# Designing a nanobody against a DUF6036 protein

The target is a DUF6036 domain-containing protein from Pseudomonadota.

Target sequence: MRRDQLEHIIRAAADVTGEHEFIIIGSQAILGQYPNAPAPLLISREADLYPRHRPELSIEIEGSLGSGSRFDKTFTYHADGVSPTTATLPEGWERRLTKIQNPNTKGATGWCIDVHDIAIAKYVAGREKDQRYNKEL

Starting nanobody, numbered sequentially along its chain: QVQLAESGGGLVQPGGSLRLSCSASGGISSKNDMGWYRQAPGKQRELVASISGIFVDITNYADSVKGRFTISRDNVEKRVYLEMNNLKPEDTAVYYCNAVFLNVNYWGQGTQVTVSS

Backbone model:
């Protein structure tokens, strides 16, 4: 996913929900710190996000902008409206957010998780998967 | 409105296989915590398998199904699957799809699995 496509999703999420601030989690959050990240890091066509102050409205994001939506069929990329309880993030992650707010987002704000917090969360999830696999052997 | 719909249940002989499917609609992402529960007559509903995680799939299984059942999901199609192999009569139950969103549990209507000669 390109940076301009993520900015489009932020703008569209604001239009759908009436909210102005979104937490962006998942692999495309790297575009906050690295707008021109290399193509191998940008393979996913989905952005995982929720409204910062009204996370219950992520249902509207998924419904209107999610996989199989009219948005997805039109643009070939989509949102994934997630719950804040879906990921375990390192302590202090909220203090390390990178802001996306510009004319292309029509003033709406995307708050991307820090790349180091993404890496730690992936490592922890991978360790939990390995633990469960070993328990089943 | 959030809805979960199960399919793929039926009657099968011992040692047989079935694949259950659960579709999520009404704005629930399959990246939420998802699972399969079952309830046999006169018993409480019990966890069979769960799948979670945004970055990698983290799976968990009841001891009674380990090595025979596999949970998986397709986040594009918003589906969760339960592949059931080497089925036994004690696996006979109504199987329910479950999703957790903001600590609220959502349930499907259930699909009957019957393992009998």
């Amino acid at each position: 996913m390109r940076r301009d496509q993520l900015e489009h999703i932020i703008r569209a999420a604001a239009d759908v929900t009436g909210e102005h601030e979104f937490i962006i989690i998942g692999s495309q959050a790297i575009l906050g710190q690295y707008p021109n990240a290399p193509a191998p890091l940008l393979i996913s066509r989905e952005a995982d996000l929720y409204p910062r102050h009204r996370p219950e409205l992520s249902i509207e994001i998924e419904g209107s902008l999610g996989s199989g939506s009219r948005f997805d069929k039109t643009f070939t990329y989509h949102a994934d409206g997630v719950s804040p309880t879906t990921a375990t993030l390192p302590e202090g992650w909220e203090r390390r957010l990178t802001k996306i707010q510009n004319p292309n987002t029509k003033g709406a704000t995307g708050w991307c998780i820090d790349v180091h917090d993404i890496a730690i969360a992936k490592y922890v999830a991978g360790r939990e998967k390995d633990q469960r696999y070993n328990k089943e052997l | 409105q959030v809805q979960l719909a199960e399919s793929g249940g039926g009657l099968v002989q011992p040692g047989g296989s079935l694949r259950l499917s659960c579709s999520a609609s009404g704005g629930i992402s399959s990246k939420n915590d998802m699972g399969w529960y079952r309830q046999a007559p006169g018993k409480q509903r019990e966890l069979v398998a769960s799948i979670s995680g945004i970055f990698v799939d983290i799976t968990n299984y009841a001891d009674s199904v380990k090595g025979r059942f596999t949970i998986s999901r397709d986040n594009v199609e918003k589906r969760v699957y339960l592949e059931m192999n080497n089925l036994k009569p004690e696996d006979t139950a109504v199987y329910y799809c479950n999703a957790v969103f903001l600590n609220v549990n959502y349930w499907g209507q259930g699909t009957q699995v019957t393992v009998s000669s």

Every structure and every verdict on binding here comes from computation, with nothing measured.

## The CDRs and the target surface

Round 1 changes the nanobody's N to R at position 32, F to D at 55 and F to L at 101. N32 grazes target S83 and T86, F55 packs against target G26, I118, A121 and K122, and F101 against target E56, I59 and S83. The set is predicted to be severely damaging, and no reliable pose emerges. Putting a charge on a largely nonpolar patch may be to blame.

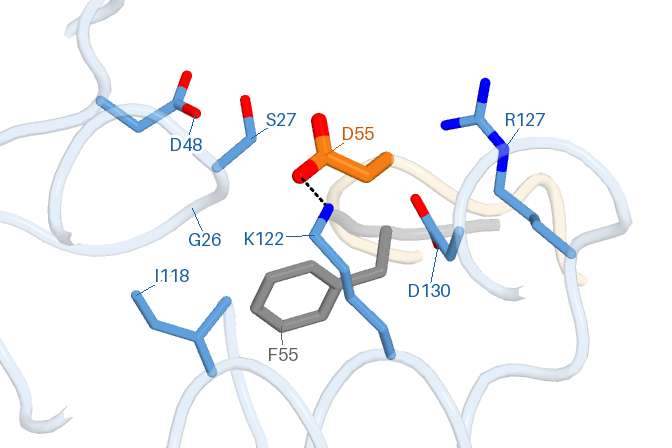
F to D at 55 near target G26, I118 and K122, with the old side chain gray, the new orange and target residues blue. The close-ups each come from a single predicted structure, whose polar contacts are dashed; some don't hold up in repeat predictions, and the text doesn't count them.

In round 2 we try G to R at position 27, K to P at 31 and F to L at 55. G27 skims the target helix around I59, while K31 forms salt bridges with target E46, D48 and D80. Heavy damage is predicted, with no dependable placement. Proline cannot pair with those acids, a plausible cause.

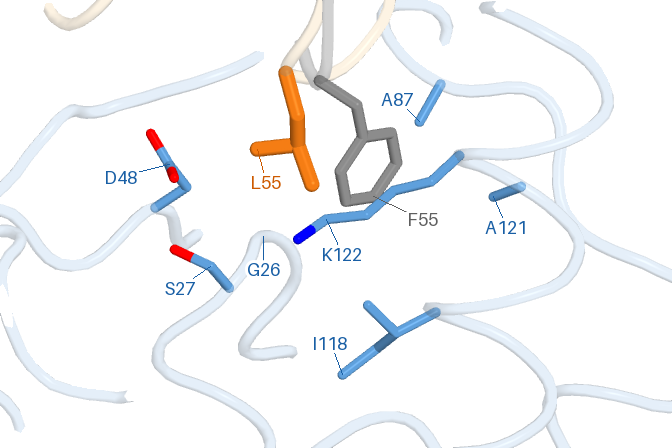
F to L at 55, overlaid on the earlier pose, near target G26, I118 and K122.

Round 3 stays in CDR1: G to S at position 26 and N to Y at 32. The glycine brushes target I59, and the asparagine lies by target S83. This is predicted to be plainly damaging. The pose is uncertain, and such faint original contacts explain little.

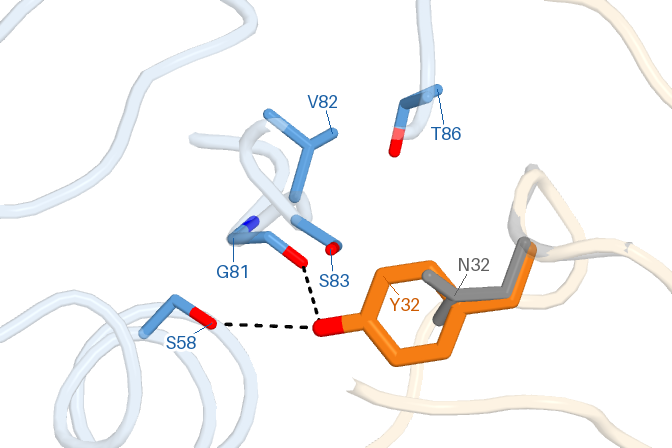
N to Y at 32 near target V82, S83 and T86.

Round 4 brings I to R at position 54, D to L at 57 and L to H at 102. I54 rests on target I25 and T86, D57 grazes target K129, and L102 meets target P55, E56 and P84. The prediction is strongly damaging, without a settled pose. Two hydrophobic contact residues turn polar, and either could matter.

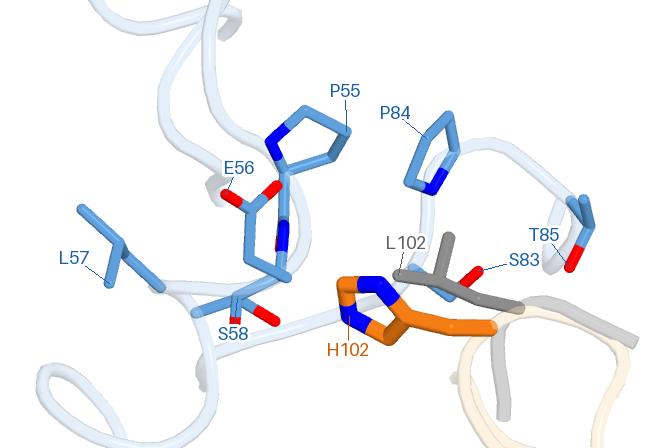
L to H at 102, overlaid on the earlier pose, near target P55, E56 and P84.

Round 5 makes S to N at position 29, I to T at 58 and T to R at 59. S29 packs on target E62 and hydrogen-bonds to D80. I58 lies against target A125, E128 and R132, and T59's backbone bonds to that arginine. Together they are predicted to be damaging, with no trustworthy pose. Perhaps asparagine cannot reproduce serine's short reach.

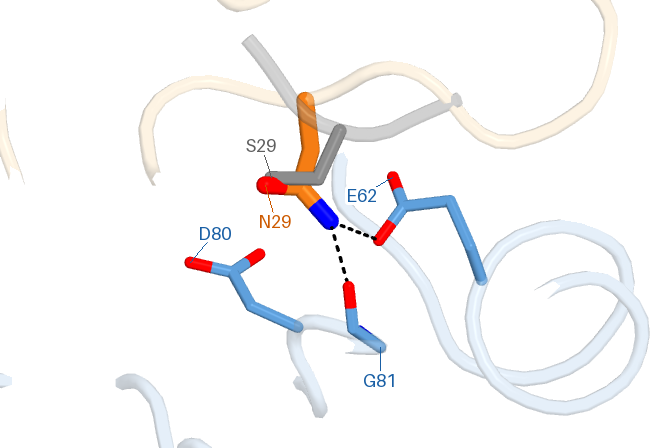
S to N at 29 near target E62, D80 and G81.

For round 6, take G to M at position 27, I to T at 54 and F to N at 55. The glycine borders the target's I59 helix, and the other two sit on its I25–G26 loop. Severe damage is predicted, and placement is unresolved. Making both CDR2 residues polar probably sacrifices hydrophobic packing.

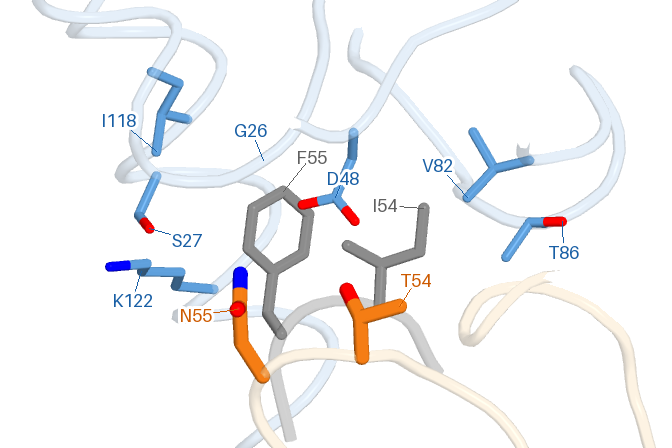
I to T at 54 and F to N at 55, overlaid on the earlier pose, near target G26, T86 and I118.

Round 7 combines G to P at position 27, V to P at 56 and T to W at 59. These sit by target I59, A125 and R132, respectively. The trio is predicted to be very damaging, again without a credible pose. Prolines restrict the backbone and may distort both loops. Our baseline remains the starting design.

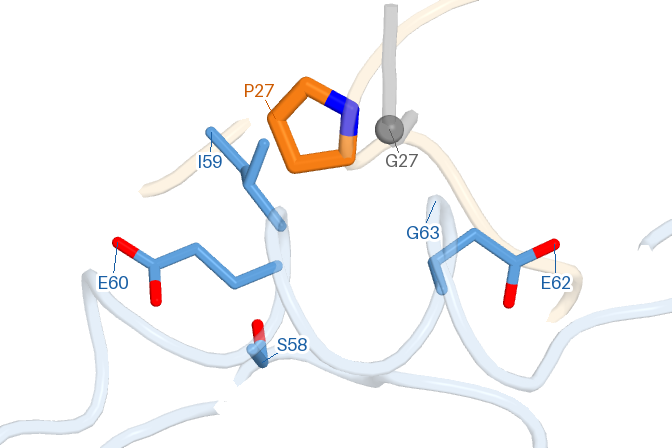
G to P at 27, overlaid on the earlier pose, near target I59, E62 and G63.

## CDR2 and its neighbours

Round 8 pairs I to V at position 54, which packs on target I25 and T86, with V to K at 100, which has no stable contact. The pair is predicted to be advantageous and becomes the baseline. V54 keeps its partners and adds target D48, while K100 stays unengaged. Nanobody N32 gains a hydrogen bond to target S83's backbone, though L102 leaves target P55. Valine may seat better, but we cannot separate the changes.

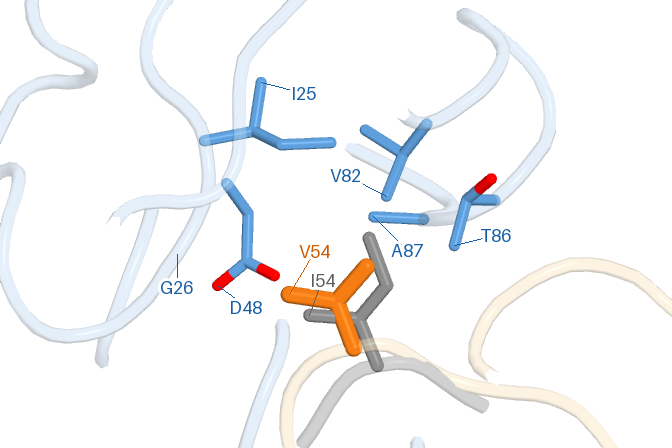
I to V at 54 near target I25, D48 and T86.

Round 9 tests I to M at position 28, F to E at 55 and I to L at 58. I28 packs on target I59, F55 on the patch around target I118, and I58 on target A125 and E128. This is predicted to be highly damaging and gives no convincing pose. Like aspartate, glutamate probably suits that patch poorly, despite target K122 nearby.

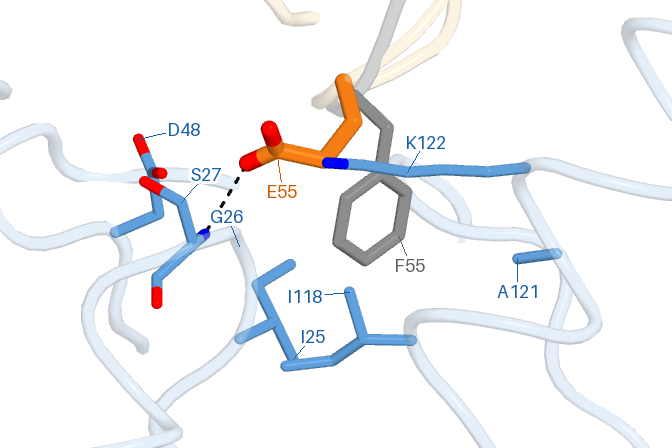
F to E at 55 near target G26, I118 and K122.

Round 10 has S to L at position 30, D to E at 33 and V to A at 56. Only V56 has a steady partner, target A125. The prediction is advantageous, and all three enter the baseline. A56 merely grazes A125, L30 and E33 make no lasting contact, and nanobody N32 and K78 lose hydrogen bonds to the target's backbone. The contacts do not explain this gain.

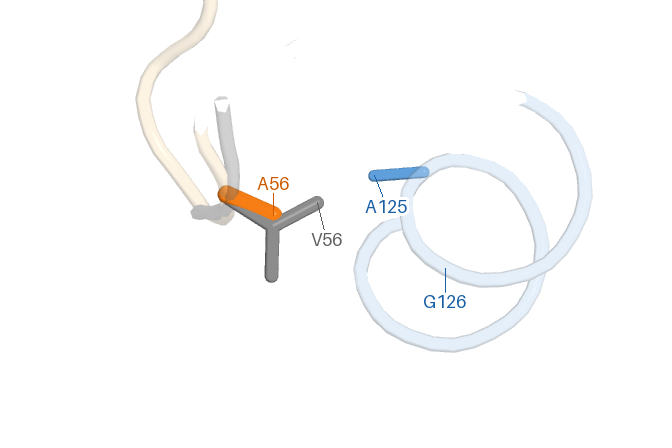
V to A at 56 near target A125 and G126.

In round 11 come F to L at position 55, D to E at 57 and N to G at 103. F55 occupies the patch around target I118, D57 brushes target K129, and N103 has no steady partner. The combination is predicted to be advantageous, so we carry it forward.

L55 packs on target G26, A87, I118 and K122, and its backbone hydrogen-bonds to K122. E57 still only brushes K129, and G103 stays clear. Nanobody N32 trades its bond to target T86 for bonds to S83, V54 gains target V82, and I58 loses target E128. Leucine may let the loop settle while staying hydrophobic. It also appeared in round 2, so that loss probably owed more to its companions.

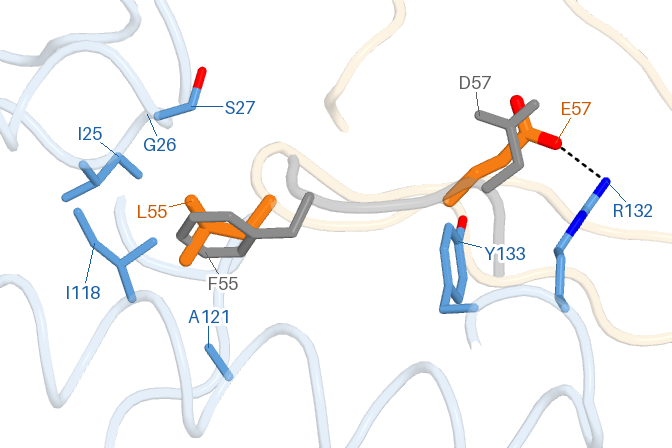
F to L at 55 and D to E at 57 near target G26, I118 and R132.

## The target's A125 helix and surrounding contacts

Round 12 makes A to P at position 56 and I to R at 58. A56 grazes target A125, and I58 packs on target A125 and K129. The pair is predicted to be clearly damaging. P56 gains packing on target T88, V124 and A125, but R58 barely reaches V124. Nanobody V54 loses target I25 and D48, suggesting a loop shift that new bonds to target T86 cannot offset.

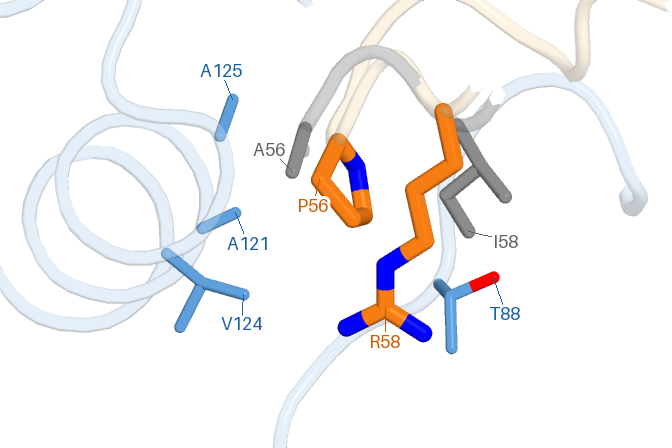
A to P at 56 and I to R at 58 near target T88, V124 and A125, with the old binder overlaid on the new pose.

Round 13 tries G to S at position 27, I to L at 28 and A to W at 56. The first two lightly touch target E62, the third target A125. We get a strongly damaging prediction. The CDR1 contacts persist, and W56 packs on target T88, A121 and A125, while nanobody I58 loses A125. The large ring may displace its neighbour.

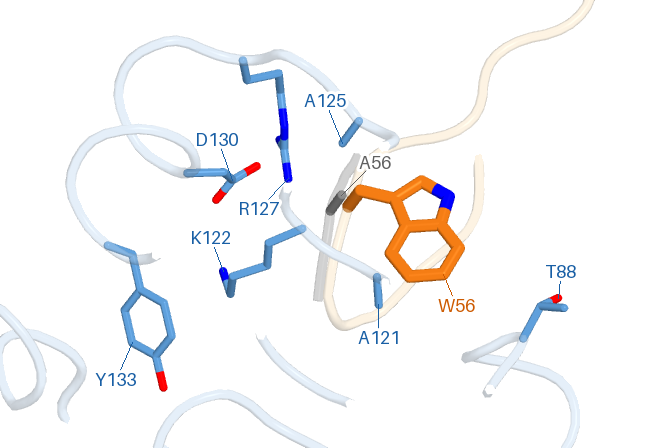
A to W at 56 near target T88, A121 and A125.

Round 14 takes I to M at position 58, which rests on target A125 and K129, and L to D at 102, which rests on target P55, E56 and S83. Major damage is predicted. M58 only skims target T88, and D102 only target E56. Both packing sites are largely lost, and aspartate may also repel E56.

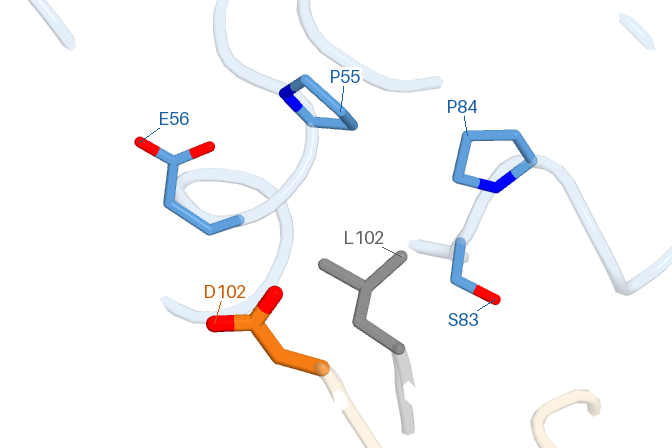
L to D at 102 near target P55, E56 and S83.

## The tip of CDR2

Round 15 changes G to R at position 53, V to A at 54 and L to V at 55. G53 brushes target T86. V54 packs on target I25, D48, V82 and T86, pairing backbones with T86, and L55 covers the I118 patch. This is predicted to be severely damaging, with no secure pose. The shorter side chains may underfill their sites, or arginine may crowd the loop.

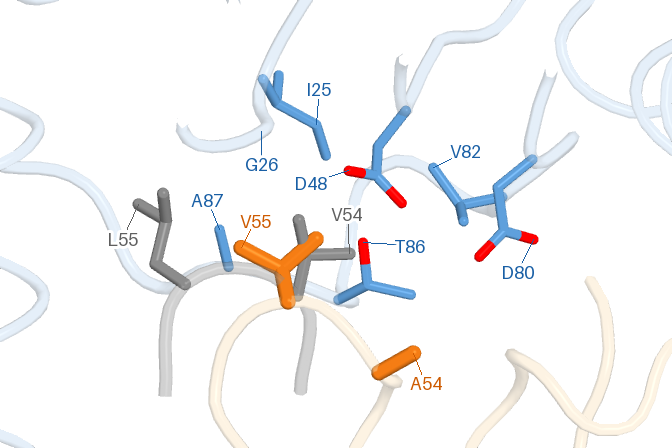
V to A at 54 and L to V at 55, overlaid on the earlier pose, near target I25, G26 and T86.

Round 16 brings V to I at position 54, A to G at 56 and I to R at 58. V54 sits by target I25 and V82, and the others by target A125. The set is predicted to be deeply damaging. I54 shifts toward target G26 and A87, G56 loses contact, and R58 hydrogen-bonds to target T85 and T88. Nanobody L55 loses target G26 and I118, so the new bonds seem to come at the cost of central packing.

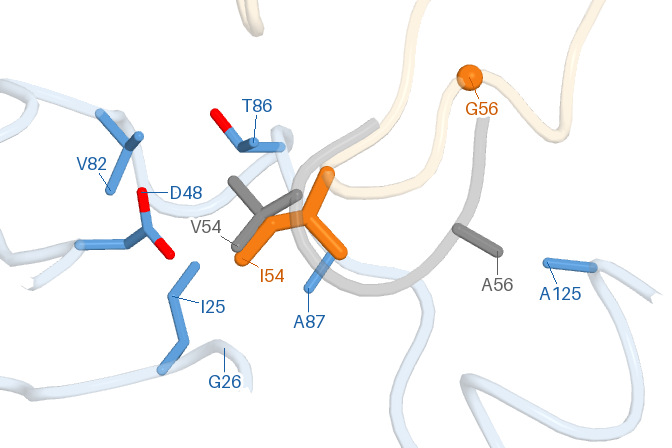
V to I at 54 and A to G at 56 near target I25, T86 and A125.

Round 17 makes G to M at position 26, L to W at 55 and E to Q at 57. The glycine grazes target I59, L55 packs around target I118, and E57 brushes target K129. The modelled effect is very damaging. M26 has no steady contact, and Q57 still brushes K129. W55 adds target I25 and A121 but lacks the backbone bond to K122. Nanobody S29, N32 and V54 each lose contacts, so tryptophan may be too bulky.

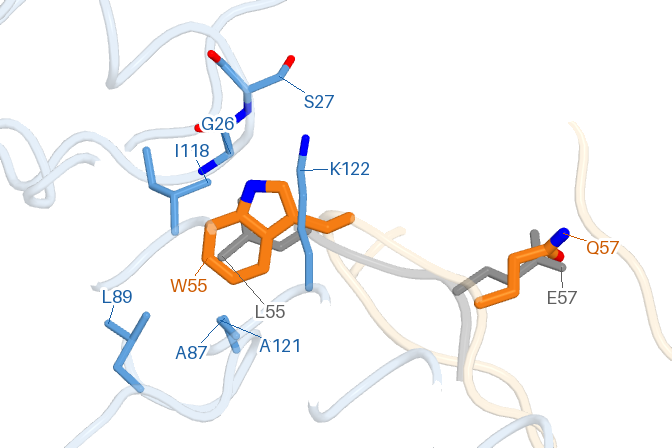
L to W at 55 and E to Q at 57 near target G26, I118 and K122.

## What this target wants

The best design comes from round 11. It is predicted to bind far better than the start, with a moderately confident interface.

Final sequence: QVQLAESGGGLVQPGGSLRLSCSASGGISLKNEMGWYRQAPGKQRELVASISGVLAEITNYADSVKGRFTISRDNVEKRVYLEMNNLKPEDTAVYYCNAKFLGVNYWGQGTQVTVSS

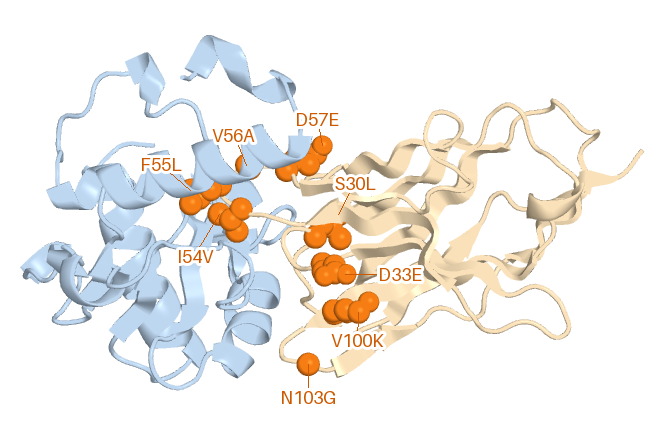
The final complex, with the target pale blue, the binder pale orange and side chains that differ from the start as orange spheres.

Because changes always came in groups, single-position preferences are inferences. The predictions favor moderately sized hydrophobic residues in CDR2: V54 against target I25 and V82, L55 against target G26, A87, I118 and K122, and I58 against target A125 and K129, with a small alanine at 56.

In CDR1 they favor a positive K31 facing target E46, D48 and D80, and compact polar S29 and N32 bonding to target D80 and S83. Framework K78 pairs with target E62, while CDR3's hydrophobic F101 and L102 cover the target surface around P55, E56, I59 and S83.

The predictions disfavor designs with polar or charged residues at nanobody positions 54, 55 or 102, tryptophan at 55 or 56, or replacements for I58 or the glycines at 26 and 27. Avoid chasing extra contacts that disturb the existing packing.